Shaping a nanobody against the cyanobacterial UPF0102 protein DCQ32_11180

The surface this nanobody covers on DCQ32_11180, a UPF0102 protein from Cyanobacteriota, consists of a helical face rich in alanine and leucine, a neighboring strand and nearby loops. All structures and outcomes here are computer predictions, not measurements.

Target sequence: MAGLTGAAGEAWVAQYLEAQGWHILARRWRTREAEVDLIAQQNQILIFVEVKTRRAGNWDAGGRSSVSLRKQHQIALGAAQFLAQHPTYIHHNCRFDVAIVAAQGSTFRLTEYLANAFDSGWG

Starting nanobody: QVQLVESGGALVQPGGSLRLSCAASGFTELIFLRRWYRQAPGKEREWVAGMVTGADATSYEDSVKGRFTISRDDARNTVYLQMNSLKPEDTAVYYCNVGAFRNYWGQGTQVTVSS

A model of the two together, with the target as the first chain:
Amino acid sequence: MAGLTGAAGEAWVAQYLEAQGWHILARRWRTREAEVDLIAQQNQILIFVEVKTRRAGNWDAGGRSSVSLRKQHQIALGAAQFLAQHPTYIHHNCRFDVAIVAAQGSTFRLTEYLANAFDSGWG
Amino acid sequence: QVQLVESGGALVQPGGSLRLSCAASGFTELIFLRRWYRQAPGKEREWVAGMVTGADATSYEDSVKGRFTISRDDARNTVYLQMNSLKPEDTAVYYCNVGAFRNYWGQGTQVTVSS
């Protein structure tokens, strides 16, 4: 059941991104080593988006869910493999985003969109 | 700490060749892109060539195809740009770029193609 909500949340985020002018290049991009929820392009920017779906009313998550270092590494590996298969995107500026959505009846609400979510800048 | 050090820039005559190097050190995150950019006086920085780490995938800006070759030495964590048949319009500061979760830039190395 959670997997079906996750797929619906990803589809909702894809439509949200399209409404913002992004062209969706791939959904659930999978290799032996990695999976990236959404890959999209706009202008010279290529984004790799992790979608996190929260149940309605789950306030203890704080709306802020970190992506583990292991998952970040997996997403970066997926980005490398995508670029190896699509070399025309090698010159694009790559960005790693996190979209947090909450289920709301039969649809979703965007709780937070974190552009450049993996760029900590501090040690 | 992350460092990118370019070297190999020089003054050369038209038709000459140069090889630029970019040595990378101090990275703790996955590097998936290695790229060269250049900036000529009065112009915006432009992409020149790039490659995916760990793969044979490369790409080149149209004006350098067939003249420039990007390559790497993984043991030395170094990326190269072999530049042949150099033209005056190749005169620029050349910058190394490493793509990880964020972009990292070197300080640049000057290439001047002039008689």

Residues are numbered sequentially along each chain, not by an antibody scheme. Each step mutates the current lead, meaning the best binder so far.

In the binder's CDR2, Asp56 has no stable contact and Ala57 rests on target Ala84. Would Asp56Gly with Ala57Thr be considered affinity-maturing? Yes, predicted affinity matures, and the variant becomes the current lead. Gly56 stays free, while Thr57 reaches target Pro87 as well as Ala84. The larger threonine may cover more of this surface, though neither mutation is tested alone.

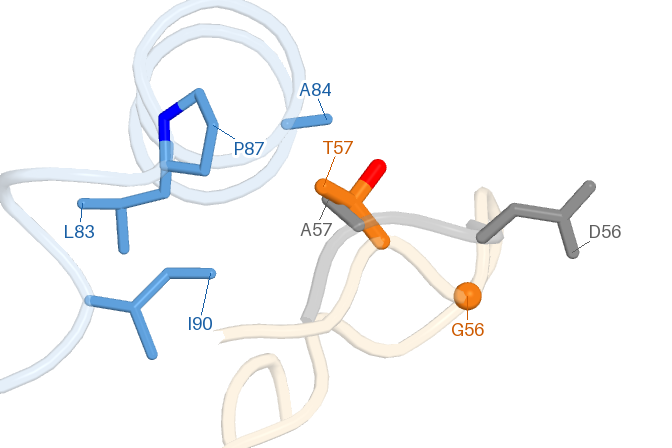
Ala57Thr and Asp56Gly, with old side chains gray and new ones orange, near target Leu83, Ala84, Pro87 and Ile90 in blue. Each close-up shows one of several predicted models, with close polar atoms joined by dashes; a bond that most other predictions lack is treated as absent in the text.

In CDR1, Phe32 touches target Ala80, Leu83, Cys94 and Phe96, and Leu33 touches target Leu83 and Ile90. In CDR3, Phe101 meets target Gln72, Ala76, Phe96 and Phe118. Is combining Phe32Gln, Leu33Met and Phe101Asn a gain or a loss for binding? Seemingly a large loss, as modelled. No reliable pose emerges, but replacing two rings with amides probably strips away nonpolar packing.

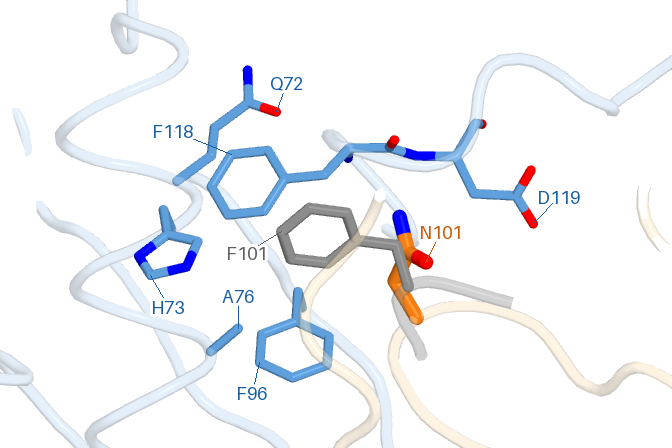
Phe101Asn laid onto the earlier pose, near target Gln72, Ala76, Phe96 and Phe118.

CDR1's Leu30 lies against target Ala76 and Leu77, while CDR3's Ala100 grazes target Phe96 beside the well-packed binder Phe101. Any binding penalty from Leu30Val, Ala100Tyr and Phe101Gly? Yes, a predicted penalty. The binder shifts: Tyr100 meets target Phe96 and Ser120, Gly101 forms a backbone hydrogen bond with target Cys94, and Val30 leaves the helix. The new contacts apparently cannot replace the lost packing.

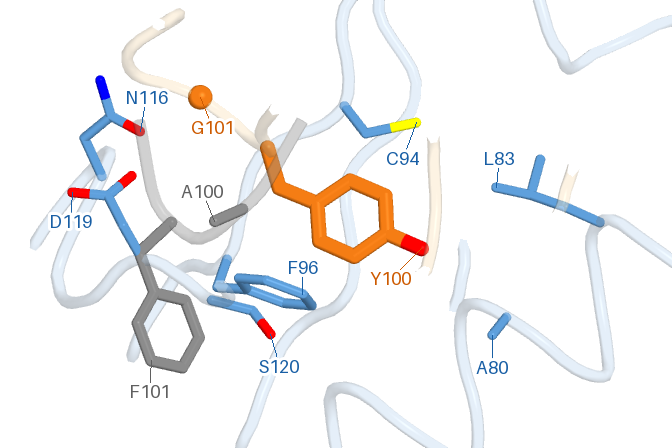
Phe101Gly and Ala100Tyr near target Cys94, Phe96 and Ser120, with the old binder laid onto the new pose.

CDR2's Ser59 sits against target Ile90. How does Ser59Phe alter the interaction? The modelled interaction is diminished. The ring covers target Ala84, Pro87 and Ile90, but binder Val52 loses target Ile90 and binder Thr57 loses target Pro87. Its bulk seems to displace useful neighbors.

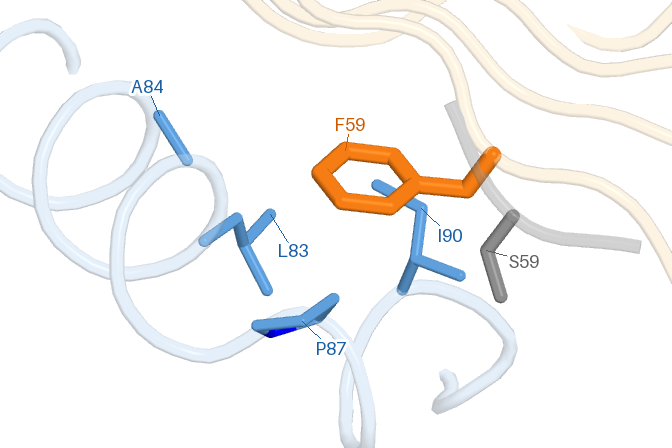
Ser59Phe near target Ala84, Pro87 and Ile90.

The current lead therefore still has Ser59 on target Ile90. True or false: Ser59Pro makes a weaker binder? True, it is predicted to be far weaker. There is no dependable pose to inspect, but proline lacks a backbone NH and may distort the binder's strand.

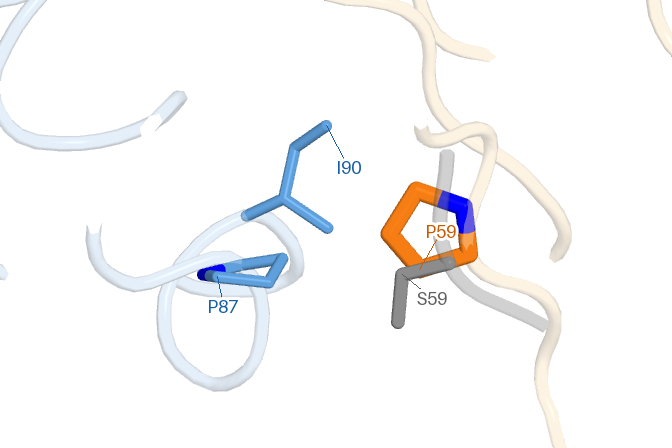
Ser59Pro near target Pro87 and Ile90.

Binder Leu30 contacts target Ala76 and Leu77, and binder Thr57 contacts target Ala84 and Pro87. Would Leu30Tyr with Thr57Lys mature affinity? No, computed affinity erodes. Tyr30 adds target His73, while Lys57 keeps only target Ala84. Losing the proline contact could be the cost, but so could fitting a bulky ring against the helix.

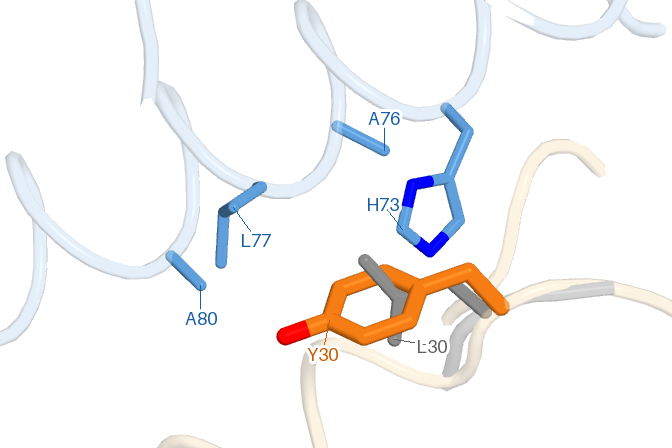
Leu30Tyr near target His73, Ala76 and Leu77.

Binder Leu30 and Phe101 both lean on target Ala76 and its surroundings, while CDR2's Ala55 just brushes target Ala84. Do Leu30Ile, Ala55Gly and Phe101Lys amount to a gain or a loss? A heavy predicted loss. The variant cannot be placed with confidence. One plausible cause is lysine's charge arriving beside target Phe96 and Phe118, where burial would be costly.

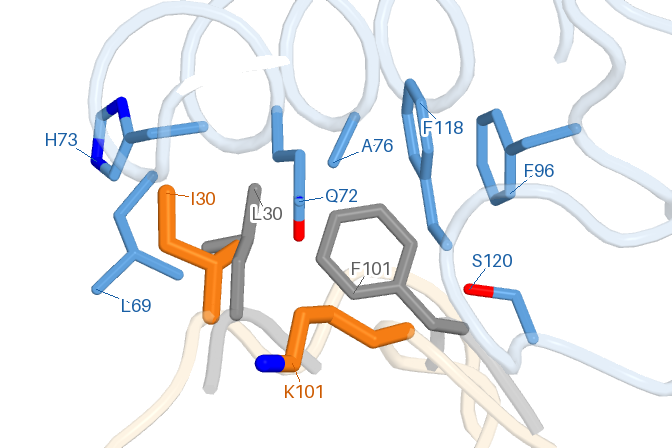
Phe101Lys and Leu30Ile near target His73, Ala76, Phe96 and Phe118.

CDR2's Gly50 makes only glancing contact with target Ile90. Any penalty from Gly50Ser? Yes, a severe one in the prediction. Ser50 meets target Ala84 in a shifted pose, and binder Leu30, Thr57 and Ser59 lose target Leu77, Pro87 and Ile90, respectively. The original arrangement may have no room for even a small side chain here.

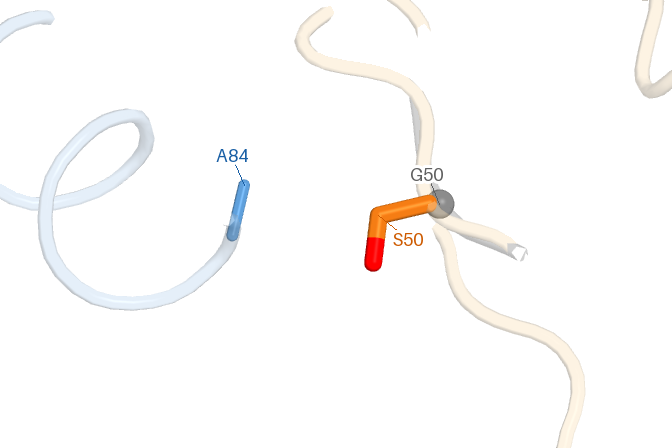
Gly50Ser near target Ala84, with the old binder laid onto the new pose.

CDR2's Thr58 skims target Pro87 and Ile90, and binder Ser59 rests on the latter. What do Thr58Ser and Ser59Ile do to the interaction? It is predicted to be greatly diminished. Ile59 touches both target residues, Ser58 has no lasting contact, and binder Leu30 loses target Leu77. Bulk at position 59 again looks unwelcome, although these contacts hardly explain so large a drop.

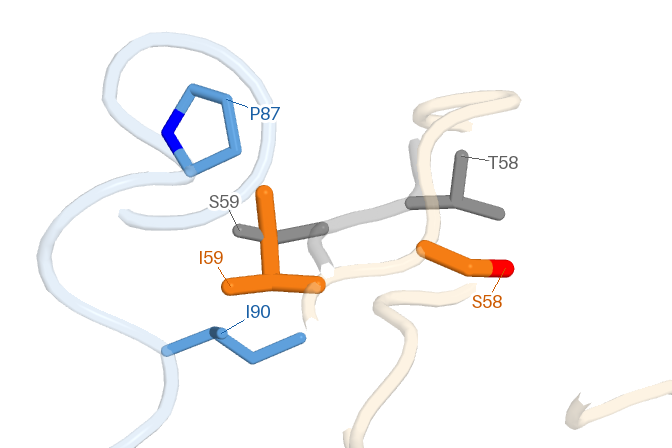
Ser59Ile and Thr58Ser near target Pro87 and Ile90.

Binder Ala55 scarcely reaches target Ala84. True or false: Ala55Tyr weakens binding? False, predicted binding strengthens, and this becomes the current lead. Tyr55 lies across target Ala80, Gln81 and Ala84 and hydrogen-bonds to Gln81, while binder Leu30 regains target His73, a contact of the starting design. The small alanines probably leave room for a ring, with the glutamine offering a polar partner.

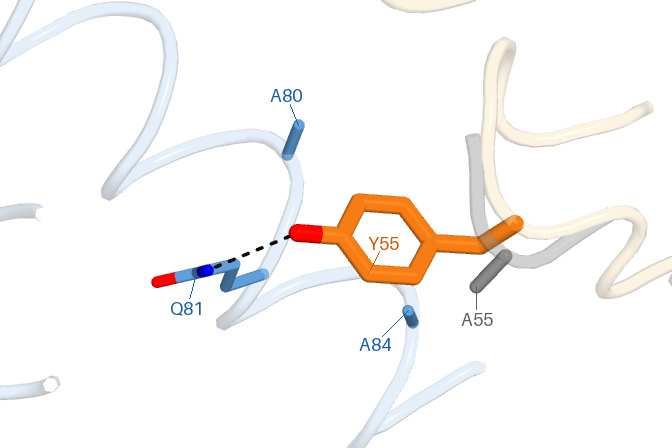
Ala55Tyr near target Ala80, Gln81 and Ala84.

Binder Phe32 spans target Ala80, Leu83, Cys94 and Phe96, the last of which binder Ala100 grazes. Would Phe32Ile with Ala100Thr count as affinity-maturing? No, predicted affinity stays about flat, and neither is kept. Ile32 settles on target Ala76, Ala79 and Ala80, Thr100 brushes target Cys94, and binder Tyr55 loses its hydrogen bond. Gains and losses appear to cancel.

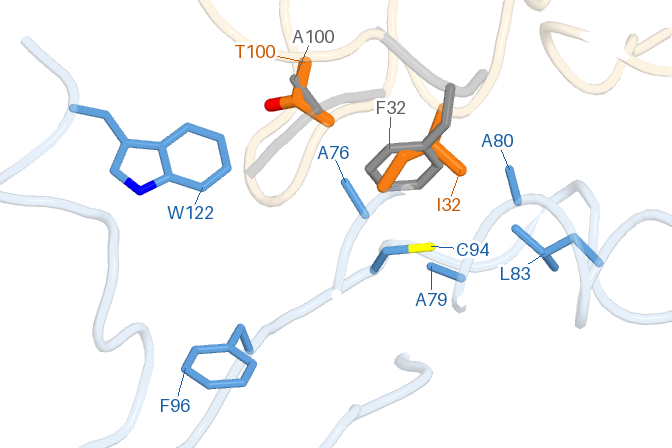
Phe32Ile and Ala100Thr near target Ala76, Ala79, Ala80 and Cys94.

CDR1's Glu29 has no consistent partner, whereas CDR3's Arg102 forms a salt bridge with target Asp119. Is Glu29Asp with Arg102Ser a gain or a loss? Seemingly a loss, by the computation. Ser102 only skims target Asp119 and Trp122, and CDR1 gives up contacts with target Leu77, Ile90 and Cys94 while adding one with Ala76. The missing charge pair is a likely cause, though it is not isolated.

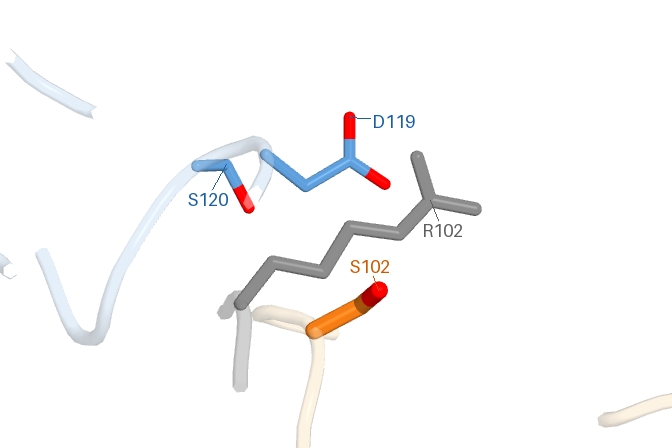
Arg102Ser near target Asp119 and Ser120, with the old binder laid onto the new pose.

Binder Phe32 still bridges the target's helix and strand. Any penalty from Phe32Ile alone? None is predicted, and no bonus either, so the current lead stands. Ile32 touches target Ala76 and Ala80. A branched nonpolar side chain apparently serves about as well as a ring.

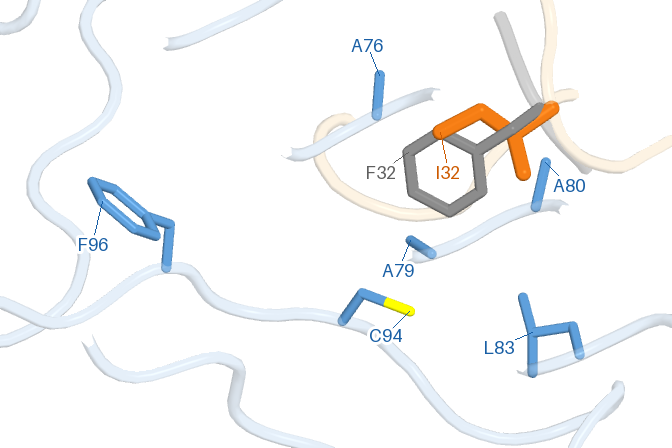
Phe32Ile near target Ala76, Ala80, Leu83 and Phe96.

Binder Leu30 touches target His73, Ala76 and Leu77, and binder Thr57 touches target Ala84 and Pro87. How do Leu30Ile and Thr57Val alter the interaction? They leave it essentially unaltered in the model and are not adopted. Ile30 loses target Leu77, while Val57 retains both partners. Valine resembles threonine in shape, suggesting that the hydroxyl matters little.

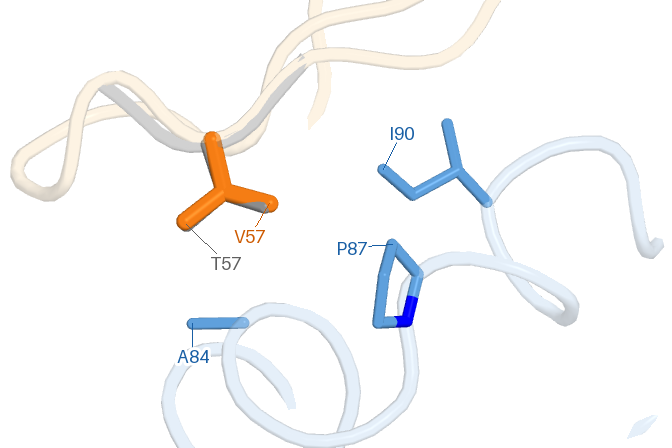
Thr57Val near target Ala84, Pro87 and Ile90.

CDR2's Val52 nestles among target Ala80, Leu83, Ala84 and Ile90, and binder Phe101 among target Gln72, Ala76, Phe96 and Phe118. True or false: Val52Phe with Phe101Tyr makes a weaker binder? True, expected binding is much weaker. No trustworthy pose results. Both mutations enlarge well-surrounded side chains, so either might overfill its site.

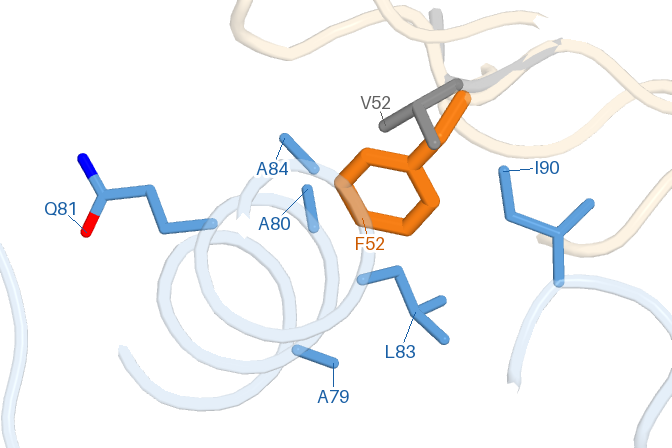
Val52Phe laid onto the earlier pose, near target Ala80, Leu83, Ala84 and Ile90.

Binder Glu29 remains free, Val52 occupies the same nonpolar patch, and Tyr55 hydrogen-bonds to target Gln81. Would Glu29Asp, Val52Leu and Tyr55Phe mature affinity? No, predicted affinity erodes sharply. The pose is too uncertain to assign contacts, but leucine may crowd the valine's site, and phenylalanine lacks tyrosine's hydrogen-bonding hydroxyl.

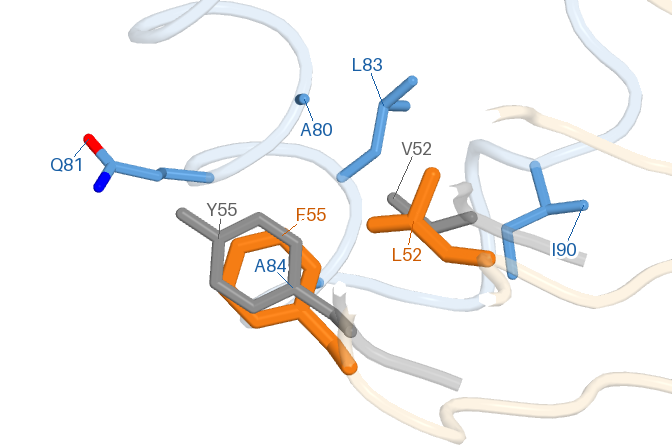
Val52Leu and Tyr55Phe near target Ala80, Gln81, Ala84 and Ile90.

Binder Gly50 lightly touches target Ile90, and binder Phe101 adjoins target Phe96 and Phe118. Is Gly50Asp with Phe101Tyr a gain or a loss? A large computed loss, with no convincing pose. Aspartate adds size and charge where even serine fares badly, which could be enough, so the tyrosine's share remains unclear.

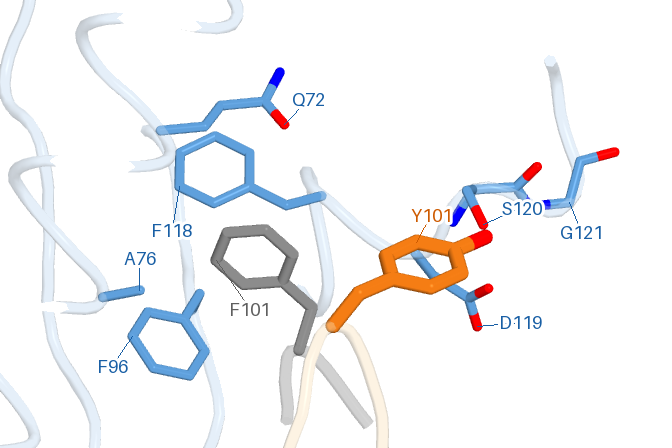
Phe101Tyr laid onto the earlier pose, near target Gln72, Ala76, Phe96 and Phe118.

Binder Phe32 contacts target Ala80, Leu83, Cys94 and Phe96, while CDR2's Gly54 and CDR3's Gly99 have no stable partners. Any penalty from Phe32Ile, Gly54Leu and Gly99Leu? None; it is a predicted bonus, and all three enter the current lead. Ile32 covers target Ala76, Ala79, Ala80 and Phe96, Leu99 meets target Cys94, and Leu54 grazes target Leu77. Since Phe32Ile alone is neutral, the gain probably involves one or both leucines, perhaps with Leu99 covering surface that the ring vacates.

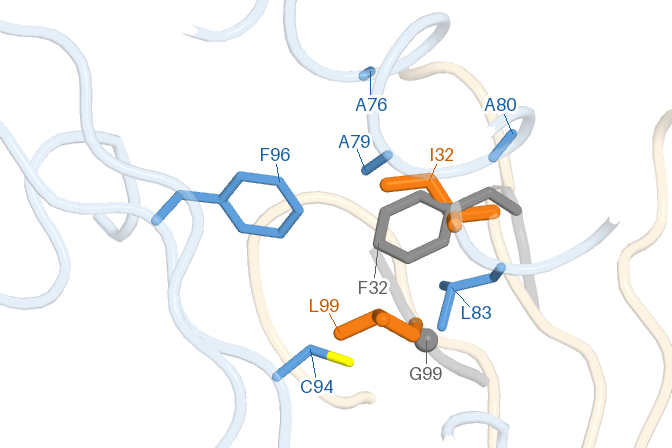
Phe32Ile and Gly99Leu near target Ala76, Ala79, Ala80, Cys94 and Phe96.

This variant is the best overall and is predicted to bind far better than the start. It carries Phe32Ile, Gly54Leu, Ala55Tyr, Asp56Gly, Ala57Thr and Gly99Leu.

Final nanobody: QVQLVESGGALVQPGGSLRLSCAASGFTELIILRRWYRQAPGKEREWVAGMVTLYGTTSYEDSVKGRFTISRDDARNTVYLQMNSLKPEDTAVYYCNVLAFRNYWGQGTQVTVSS

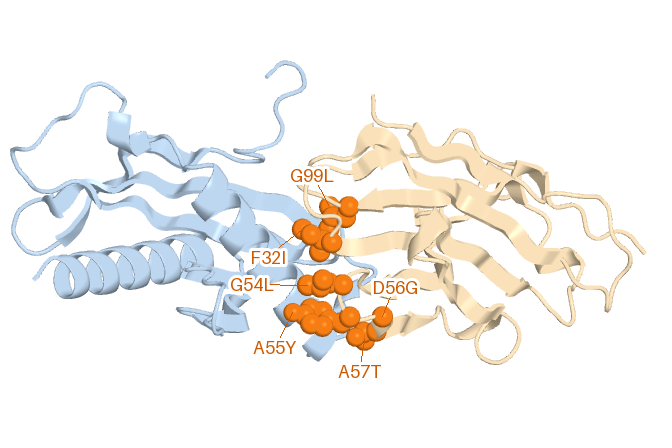
The final complex, with the target pale blue, the binder pale orange and side chains that differ from the start as orange spheres.

The predictions favor closely fitted nonpolar side chains over this target's helical face and strand. Binder Leu30, Ile32, Leu33, Val52, Leu99 and Phe101 supply that packing, and position 32 accepts either phenylalanine or isoleucine. Tyrosine at 55, beside target Gln81, is the only gain traced to a single mutation, while compact threonine or valine suits 57. The favored design also keeps Arg102 paired with target Asp119, along with two untested features: binder Arg35 hydrogen-bonding to the backbone of target Ile90 and His92, and framework Trp47 resting on target His91.

The predictions also favor keeping binder Gly50 and Ser59, and disfavor a side chain at 50 or bulk or proline at 59. Enlarging Val52, replacing Phe101 and removing the charge of Arg102 all look best avoided, although each is tried only alongside other mutations. Added contacts appear most useful when they leave the surrounding packing in place.